Designing a minibinder for a Eubacteriales helix-turn-helix transcriptional regulator

The binder covers a surface that runs from a helix bearing lysine and arginine, across neighbouring strands, to a nonpolar, proline-rich loop. This surface belongs to the target, a helix-turn-helix transcriptional regulator from Eubacteriales.

Target sequence: MENLQDTTINCPYMTMQRLLSGKWTLLILCYLRRGALRFSELMRYMPTLTQATLTKQLRKLENDDLIKRTIYPEVPPRVEYELTETGKELLPVLDTLGQFGMKYLSTHLNIKPEEICSDAGTMDCRCHAIKTK

Starting binder, 68 residues: SKEKLKKIIEYARVAESSLKTAKYYLNLAIKAENNGDDEDKVDALYAASEEYVDIAKVFIKEIAKLLA

Here is the predicted structure of the unmutated complex.
Amino acid sequence: MENLQDTTINCPYMTMQRLLSGKWTLLILCYLRRGALRFSELMRYMPTLTQATLTKQLRKLENDDLIKRTIYPEVPPRVEYELTETGKELLPVLDTLGQFGMKYLSTHLNIKPEEICSDAGTMDCRCHAIKTK
Amino acid sequence: SKEKLKKIIEYARVAESSLKTAKYYLNLAIKAENNGDDEDKVDALYAASEEYVDIAKVFIKEIAKLLA
Repeated sequence: MENLQDTTINCPYMTMQRLLSGKWTLLILCYLRRGALRFSELMRYMPTLTQATLTKQLRKLENDDLIKRTIYPEVPPRVEYELTETGKELLPVLDTLGQFGMKYLSTHLNIKPEEICSDAGTMDCRCHAIKTK
Repeated sequence: SKEKLKKIIEYARVAESSLKTAKYYLNLAIKAENNGDDEDKVDALYAASEEYVDIAKVFIKEIAKLLA
């Protein structure tokens, strides 16, 4: 009887909805695409987030096994985050989502290419490919 | 050795500082909860407290290794 929750939530789409839920989930995963980042680097990329809020979001991703946290015993302490193997498997899905998002912005919202993907310059999303058109 | 003792004291100071920060966030979380603040804010403050406890645990484990 204790497995009833498992049988009621076996939909792959509902599973993905839960995994990607949260305002910052997709963005955090995209920032980690290129390798491990320090907590302070993630804060710099998302300057409107409080330290506590970012910690909560990272803890959710860690609990879902999409990222892993490493605490190095340096002085001062260094805390880094990186994608797990499971998190890396999600990257092609995020790429497809990003491609659709770019198409939607340009085709349905008529946003000019130069106004799309005004990233921080360190996030390598596919927005630049649209600009070259 | 002298270098071992120096490292133990340095790590102990980091663990102490981390636990003080954890206590700070714990007190903020309790206040926010008592004030009926937004649940997401309360959860974030508890998460921050737990993060600093985890940092302290890492340094305590390193001290234990040096004492063995």

The binder's second helix makes most of the contacts, setting acidic side chains against target Lys56, Arg59 and Arg69, and hydrophobic ones against target Ile71, Pro73 and Pro77. Its first helix meets the loop around target Val75. All structures and outcomes here are computed predictions, not laboratory measurements.

Each variant carries several binder mutations and is compared with the incumbent, the best design so far. Because the mutations come together, any explanation is an inference.

Is Glu10Val + Tyr11Pro + Phe59Glu a poorer binder than the starting design? Glu10 and Tyr11 rest on target Val75, while Phe59 covers target Pro73, Glu74 and Pro77.

Result: Yes, it is predicted to be far poorer, and no reliable complex emerges. Proline probably disrupts the first helix, and glutamate puts a charge against a largely nonpolar loop.

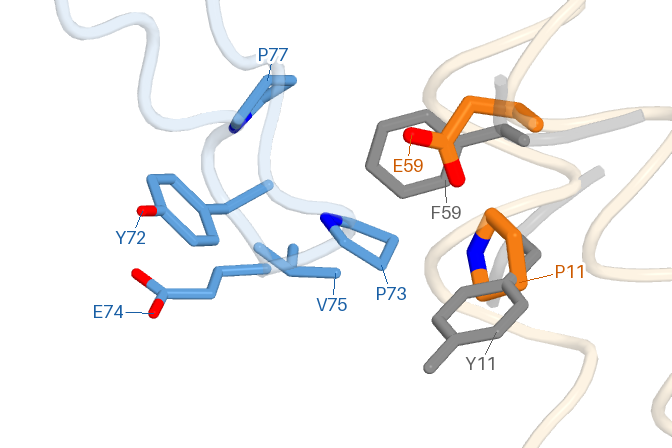
Phe59Glu and Tyr11Pro are overlaid on the earlier pose, with old side chains gray, new ones orange, and target residues, including Pro73, Val75 and Pro77, blue. Each close-up shows one of several predicted models, with close polar atoms joined by dashes; only those that persist from model to model count as bonds in the text.

Does binding rise after Glu10Lys + Asp43Glu + Glu50Val? Glu10 touches target Val75, Asp43 lies against target Lys56, and Glu50 forms a salt bridge with target Arg59.

Result: No, predicted binding falls sharply, and the binder's placement becomes uncertain. Removing two acids and adding a lysine may suit this positively charged site poorly.

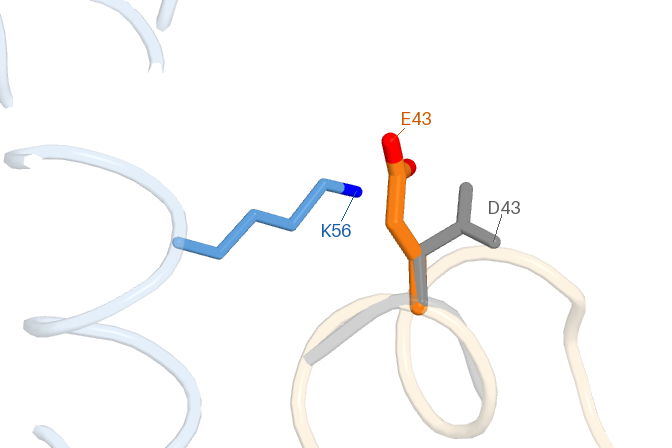
Asp43Glu is overlaid on the earlier pose beside target Lys56.

Would Ala44Val + Glu50Tyr + Asp54Asn + Phe59Arg hurt binding? Ala44 nestles against target Ala52 and Lys56, Glu50 and Asp54 pair with target Arg59 and Arg69 respectively, and Phe59 covers the target loop.

Result: Yes, modelled binding suffers badly, with no dependable arrangement of the chains. Again the binder grows more positive opposite a basic surface, which may compound the loss of the aromatic ring at 59.

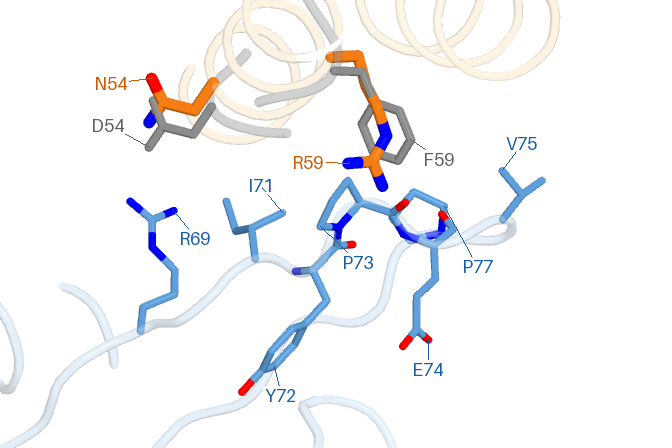
Phe59Arg and Asp54Asn are overlaid on the earlier pose near target Arg69, Pro73 and Pro77.

Does Tyr25Phe + Ala44Pro + Glu50Asp + Glu62Asp undermine the incumbent? Tyr25 grazes target Gln51, Ala44 meets target Ala52 and Lys56, Glu50 pairs with target Arg59, and Glu62 touches target Pro73.

Result: Yes, severely, according to the prediction. There are no trustworthy contacts to inspect, but proline inside the main binding helix is the likeliest culprit among otherwise conservative changes.

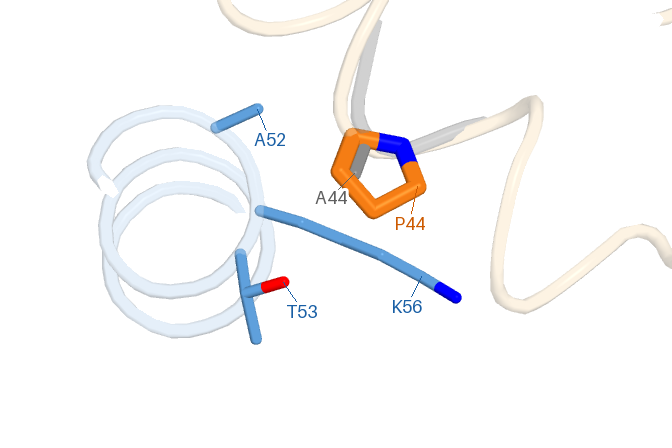
Ala44Pro is overlaid on the earlier pose by target Ala52, Thr53 and Lys56.

Tyr25Leu + Ala47Asp + Glu50Asn: keep or toss? Tyr25 brushes target Gln51, Ala47 sits against target Lys56, and Glu50 bridges to target Arg59.

Result: Toss; computed binding is much worse, and the binder finds no convincing position. Aspartate might seem a good partner for lysine, but position 47 may be too enclosed for a charged group.

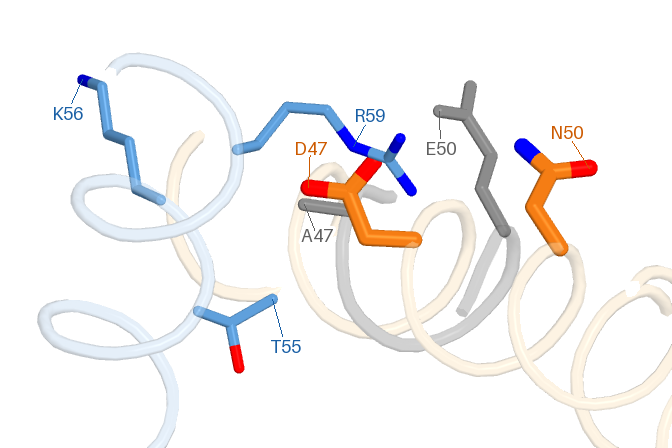
Ala47Asp and Glu50Asn appear with target Thr55, Lys56 and Arg59.

Does binding get worse or better with Val14Pro + Leu45His + Ala48Ile + Tyr52Thr? Val14 contacts target Val75 and Pro77, Leu45 skims target Ala52, Ala48 rests on that same alanine, and Tyr52 hydrogen-bonds to target Gln51.

Result: Worse, the prediction says. Ile48 adds contact with target Thr55, but His45 and Thr52 hold nothing steadily, and Pro14 only grazes target Val75. Glu10 and Tyr11 lose that valine, suggesting that proline distorts the first helix, and Ala44 loses target Lys56.

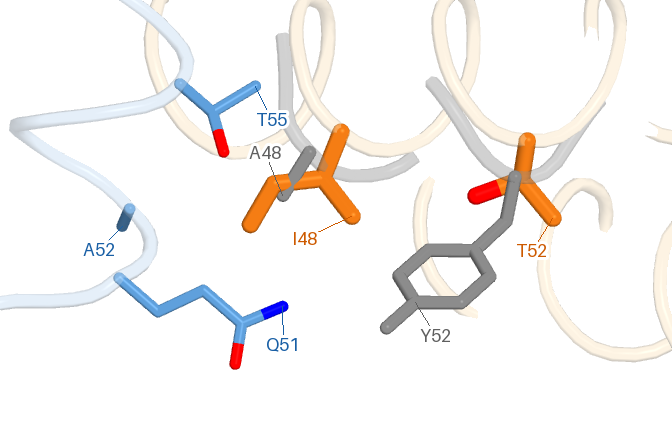
Ala48Ile and Tyr52Thr appear with target Gln51, Ala52 and Thr55.

Is Ile9Thr + Val14Thr + Lys41Asp a poorer binder than the incumbent? Of the old residues, only Val14 has steady contacts, with target Val75 and Pro77.

Result: No, it is predicted to bind better and becomes the incumbent. Thr14 keeps only target Pro77, while Thr9 and Asp41 make no steady contact. The contacts do not explain the gain, though a more negative binder may complement the basic site.

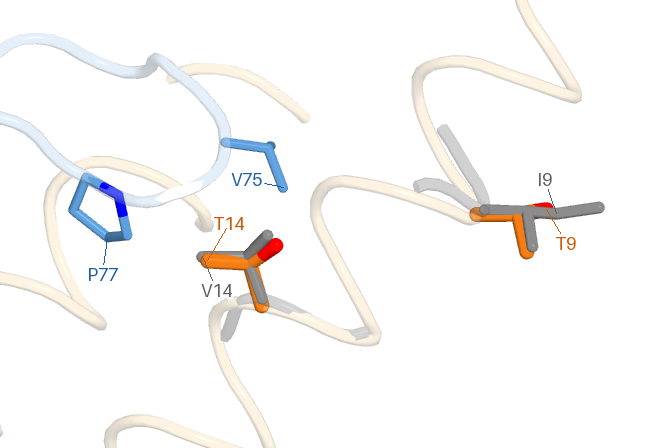
Val14Thr and Ile9Thr are shown with target Val75 and Pro77.

Does binding rise after Lys6Arg + Ser18Leu + Ser49Gly + Glu50Asp? Glu50 lies against target Arg59 in a salt bridge, and the other three have no steady partner.

Result: Yes, predicted binding rises, and these mutations join the incumbent. Leu18 now reaches target Pro77, Asp50 only brushes target Arg59, and Arg6 and Gly49 stay out of contact. The added hydrophobic contact plausibly helps, and the salt bridge at 50 appears dispensable.

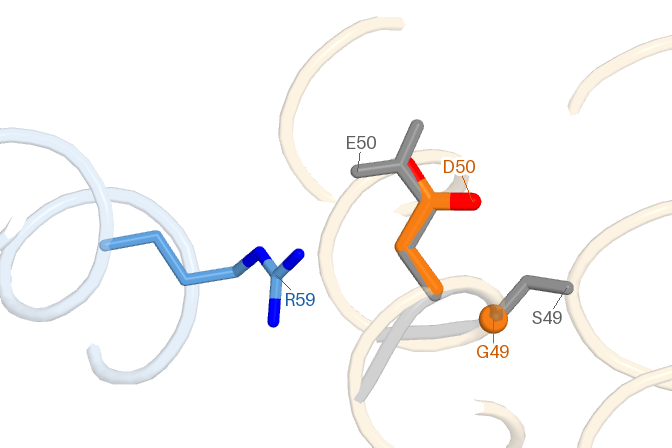
Glu50Asp and Ser49Gly are shown with target Arg59.

Would Tyr25His + Asp40Trp + Asp43Glu hurt binding? Tyr25 grazes target Gln51. Asp40 holds target Lys56 through a salt bridge and a backbone hydrogen bond, and Asp43 leans on the same lysine.

Result: Yes, modelled binding suffers. Trp40 lies against target Thr53 and Lys56, Glu43 takes up a salt bridge to that lysine, and His25 has no steady contact. The new bridge apparently cannot replace what Asp40 provides.

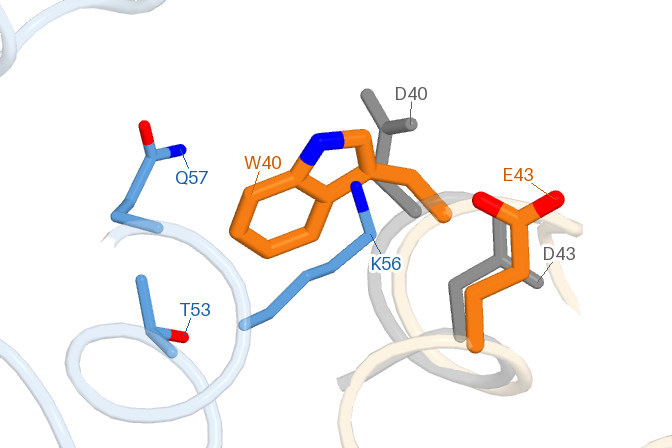
Asp40Trp and Asp43Glu appear with target Thr53, Lys56 and Gln57.

Does Glu10Asp + Ala47Arg + Asp50Glu + Phe59Ala undermine the incumbent? Glu10 meets target Val75, Ala47 meets target Lys56, Asp50 skims target Arg59, and Phe59 covers the target loop.

Result: Yes, predicted binding drops steeply, leaving no reliable complex. Arginine probably brings crowding and repulsion beside target Lys56, while alanine is too small to cover the loop.

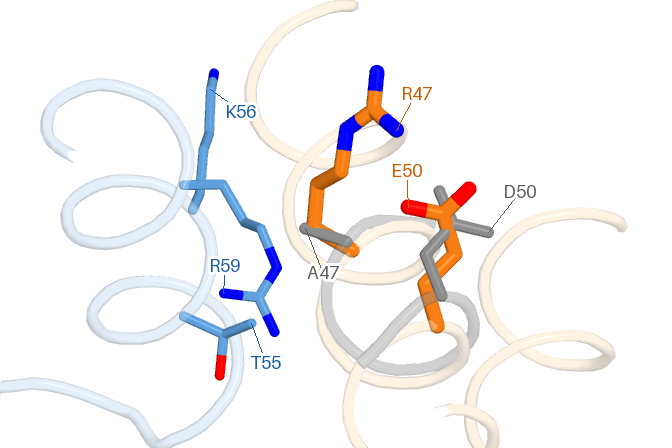
Ala47Arg and Asp50Glu appear with target Thr55, Lys56 and Arg59.

Glu10Leu + Tyr25Ile + Ala47Val + Tyr52Phe: keep or toss? Glu10 touches target Val75 and Ala47 touches target Lys56, while target Gln51 is grazed by Tyr25 and hydrogen-bonded by Tyr52.

Result: Toss; computed binding is far worse. Leu10 retains target Val75, Val47 contacts target Thr55, Lys56 and Arg59, and Asp43 gains a bridge to that lysine. However, Ile25 and Phe52 lose target Gln51, and Thr14 loses target Pro77. The missing hydroxyl at 52 and extra bulk at 47 may unsettle the fit.

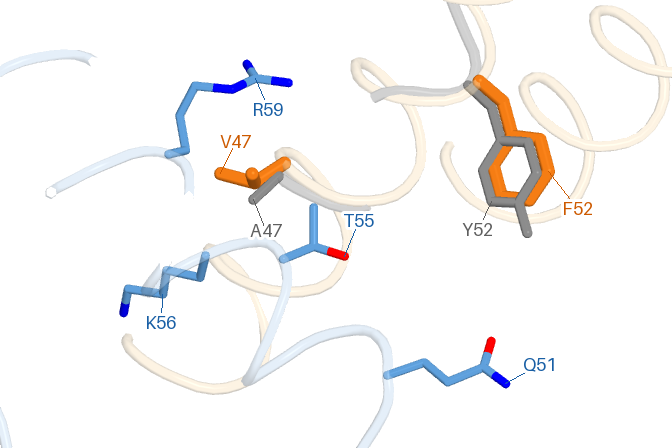
Ala47Val and Tyr52Phe appear with target Gln51, Thr55, Lys56 and Arg59.

Does binding get worse or better with Asp40Glu + Ala48Pro + Ile55Phe + Phe59Asn? Asp40 holds target Lys56, Ala48 meets target Ala52, Ile55 sits among target Ile71, Pro77 and Val79, and Phe59 covers the target loop.

Result: Much worse in the prediction, with no credible placement. Proline may bend the second helix just as its hydrophobic patch changes shape and polarity.

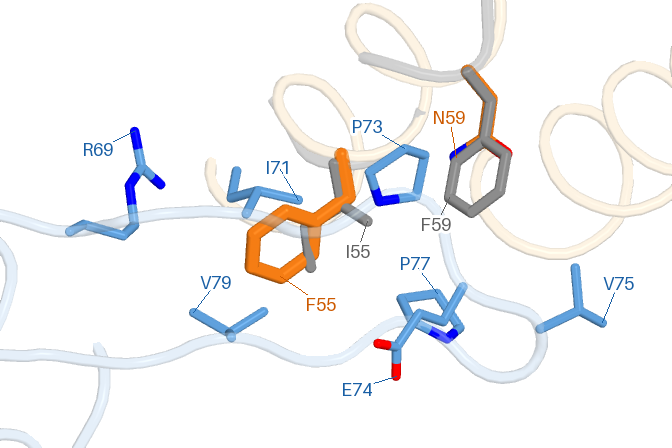
Ile55Phe and Phe59Asn are overlaid on the earlier pose near target Ile71, Pro73, Pro77 and Val79.

Is Asp40Asn + Ala44Asp + Asp50Thr a poorer binder than the incumbent? Asp40 bridges to target Lys56, Ala44 fits against target Ala52 and Lys56, and Asp50 brushes target Arg59.

Result: Yes, it is expected to be far poorer. Asn40 hydrogen-bonds to target Lys56, whose salt bridge passes to Asp43, and Thr50 still only brushes the arginine. Asp44 touches target Ala52 and hydrogen-bonds to target Thr53. Moving a charge from 40 into the snug position 44 probably costs more than these bonds repay.

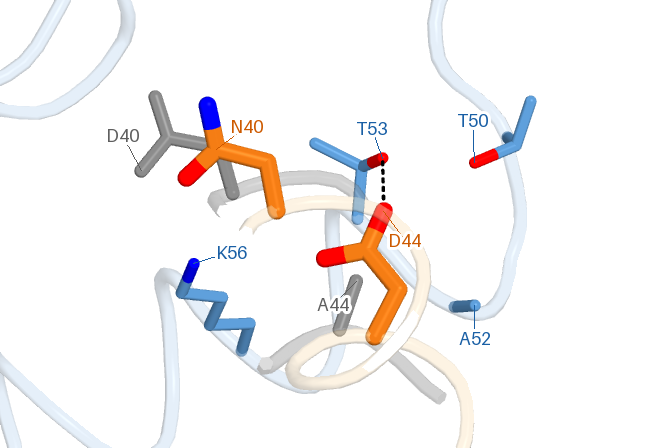
Ala44Asp and Asp40Asn appear with target Ala52, Thr53 and Lys56.

Does binding rise after Ala44Gln + Asp54Tyr + Ile55Met + Glu62Lys? Ala44 meets target Ala52 and Lys56, Asp54 bridges target Arg59 and Arg69, Ile55 contacts target Ile71, Pro77 and Val79, and Glu62 touches target Pro73.

Result: No, modelled binding falls a long way, and the complex is uncertain. Likely causes include removing an acid from the arginine pair and crowding position 44.

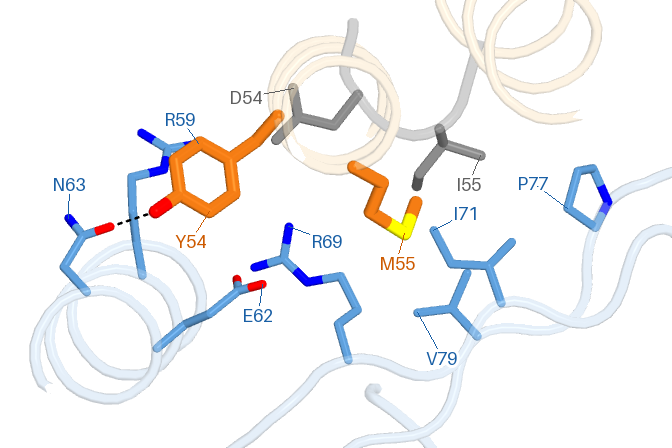
Asp54Tyr and Ile55Met appear with target Arg59, Arg69, Ile71 and Val79.

Would Ala32Gly + Gly36Asp + Asp50Glu + Phe59Tyr hurt binding? Ala32 and Gly36 have no steady target contact, Asp50 skims target Arg59, and Phe59 covers target Pro73, Glu74 and Pro77.

Result: Yes, predicted binding suffers. Yet Glu50 regains its salt bridge, and Tyr59 keeps the loop contacts while adding a hydrogen bond to the backbone of target Glu74. The contacts leave the decline unexplained; the glycine changes may strain the binder's first helix and connecting loop.

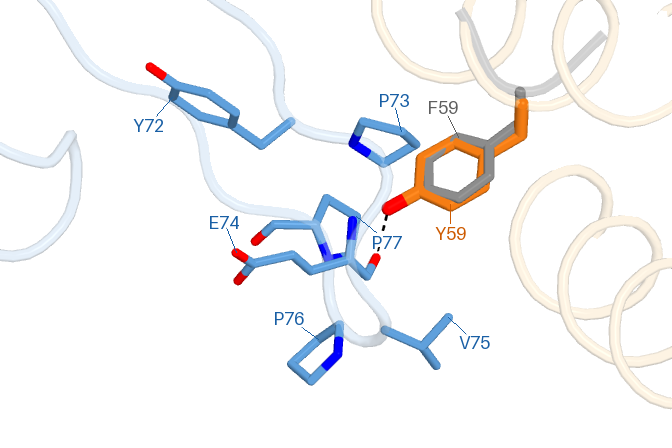
Phe59Tyr is shown with target Pro73, Glu74 and Pro77.

Does Glu10Leu + Tyr52Lys + Ile55Met undermine the incumbent? Glu10 rests on target Val75, Tyr52 hydrogen-bonds to target Gln51, and Ile55 sits among target Ile71, Pro77 and Val79.

Result: Yes, computed binding weakens. Leu10 and Met55 keep the same partners, but Lys52 finds none. The lost hydrogen bond is a plausible cause, although flexible methionine may also fit less well.

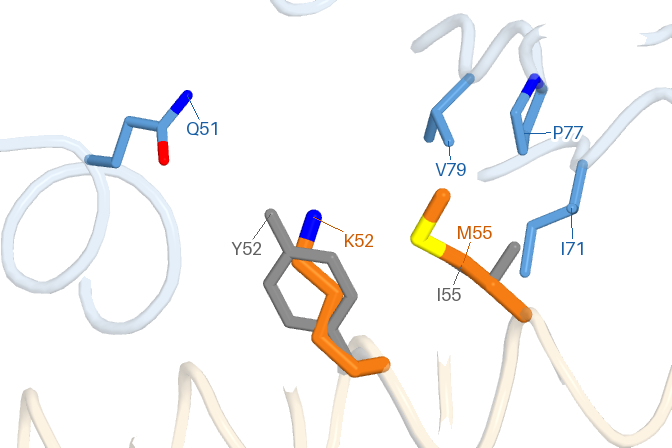
Ile55Met and Tyr52Lys appear with target Gln51, Ile71, Pro77 and Val79.

Leu45Ala + Val58Thr + Phe59Tyr: keep or toss? Leu45 grazes target Ala52, Val58 lies on target Ile71 and Pro73, and Phe59 covers the target loop.

Result: Toss; predicted binding worsens greatly. All three positions keep their partners and Tyr59 again bonds to the backbone of target Glu74, but Asp40 loses its backbone hydrogen bond to target Lys56. Hydroxyl groups may be unwelcome in this hydrophobic patch.

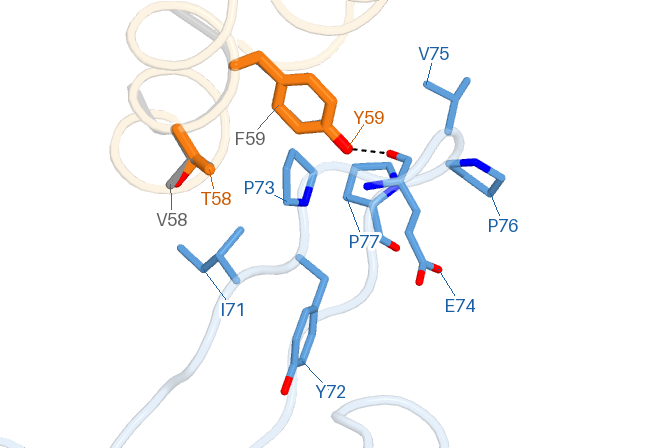
Phe59Tyr and Val58Thr appear with target Ile71, Pro73, Glu74 and Pro77.

Does binding get worse or better with Ala47Glu + Ile55Leu + Phe59Trp + Glu62Leu? Ala47 meets target Lys56, Ile55 contacts target Ile71, Pro77 and Val79, Phe59 covers the target loop, and Glu62 touches target Pro73.

Result: Far worse, by prediction, with no settled binding position. Glutamate may crowd position 47, and the reshaped hydrophobic side chains may no longer match the strands and loop.

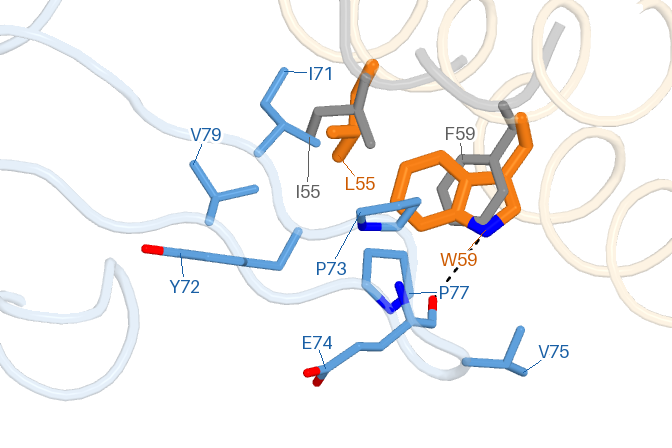
Phe59Trp and Ile55Leu appear with target Ile71, Pro73, Pro77 and Val79.

Is Ala47Ser + Glu51Met + Glu62Gln a poorer binder than the incumbent? Ala47 touches target Lys56 and Glu62 touches target Pro73. Glu51 rests on target Thr55, bridges target Arg59 and Arg69, and hydrogen-bonds to target Tyr81.

Result: Yes, it is modelled as poorer. Ser47 contacts target Thr55 and Lys56 and hydrogen-bonds to target Arg59, while Gln62 keeps its partner. Met51 lies against target Phe39 and Thr55 but gives up glutamate's polar network, probably the main cost.

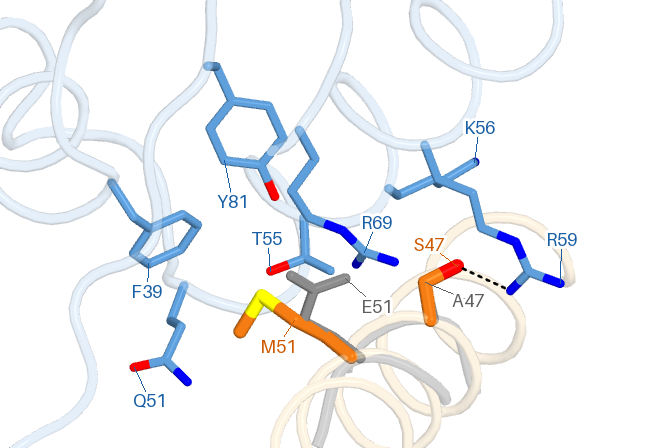
Glu51Met and Ala47Ser appear with target Phe39, Thr55, Arg59, Arg69 and Tyr81.

The best design overall carries Ile9Thr + Val14Thr + Lys41Asp and Lys6Arg + Ser18Leu + Ser49Gly + Glu50Asp. It is predicted to bind far better than the start, with a confidently modelled interface.

Final binder: SKEKLRKITEYARTAESLLKTAKYYLNLAIKAENNGDDEDDVDALYAAGDEYVDIAKVFIKEIAKLLA

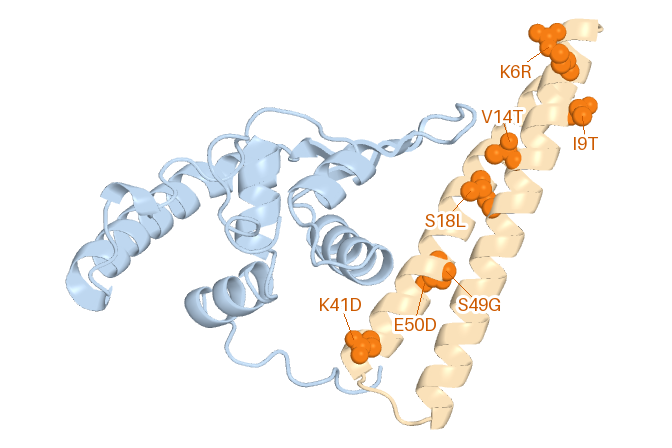
The whole final complex is shown with the target pale blue, the binder pale orange, and side chains that differ from the start as orange spheres.

Against this target, the predictions favor a helix that is acidic where it faces basic side chains: Asp40 for target Lys56, and Glu51 and Asp54 for target Arg59 and Arg69. A salt bridge from position 50 appears optional. They favor small alanines at binder positions 44, 47 and 48, where the helices meet, and Tyr52 as a hydrogen-bond partner for target Gln51. Over the target's strands and loop they favor nonpolar Ile55, Val58 and Phe59, supported by Thr14 and Leu18 on target Pro77.

The predictions disfavor variants that put proline in either binder helix, add bulk or charge at the close-fitting alanines, remove the key acids, or make the patch at 55, 58 and 59 more polar. An extra hydrogen bond or salt bridge is no assurance of better predicted binding, since several variants gain one and still fall behind.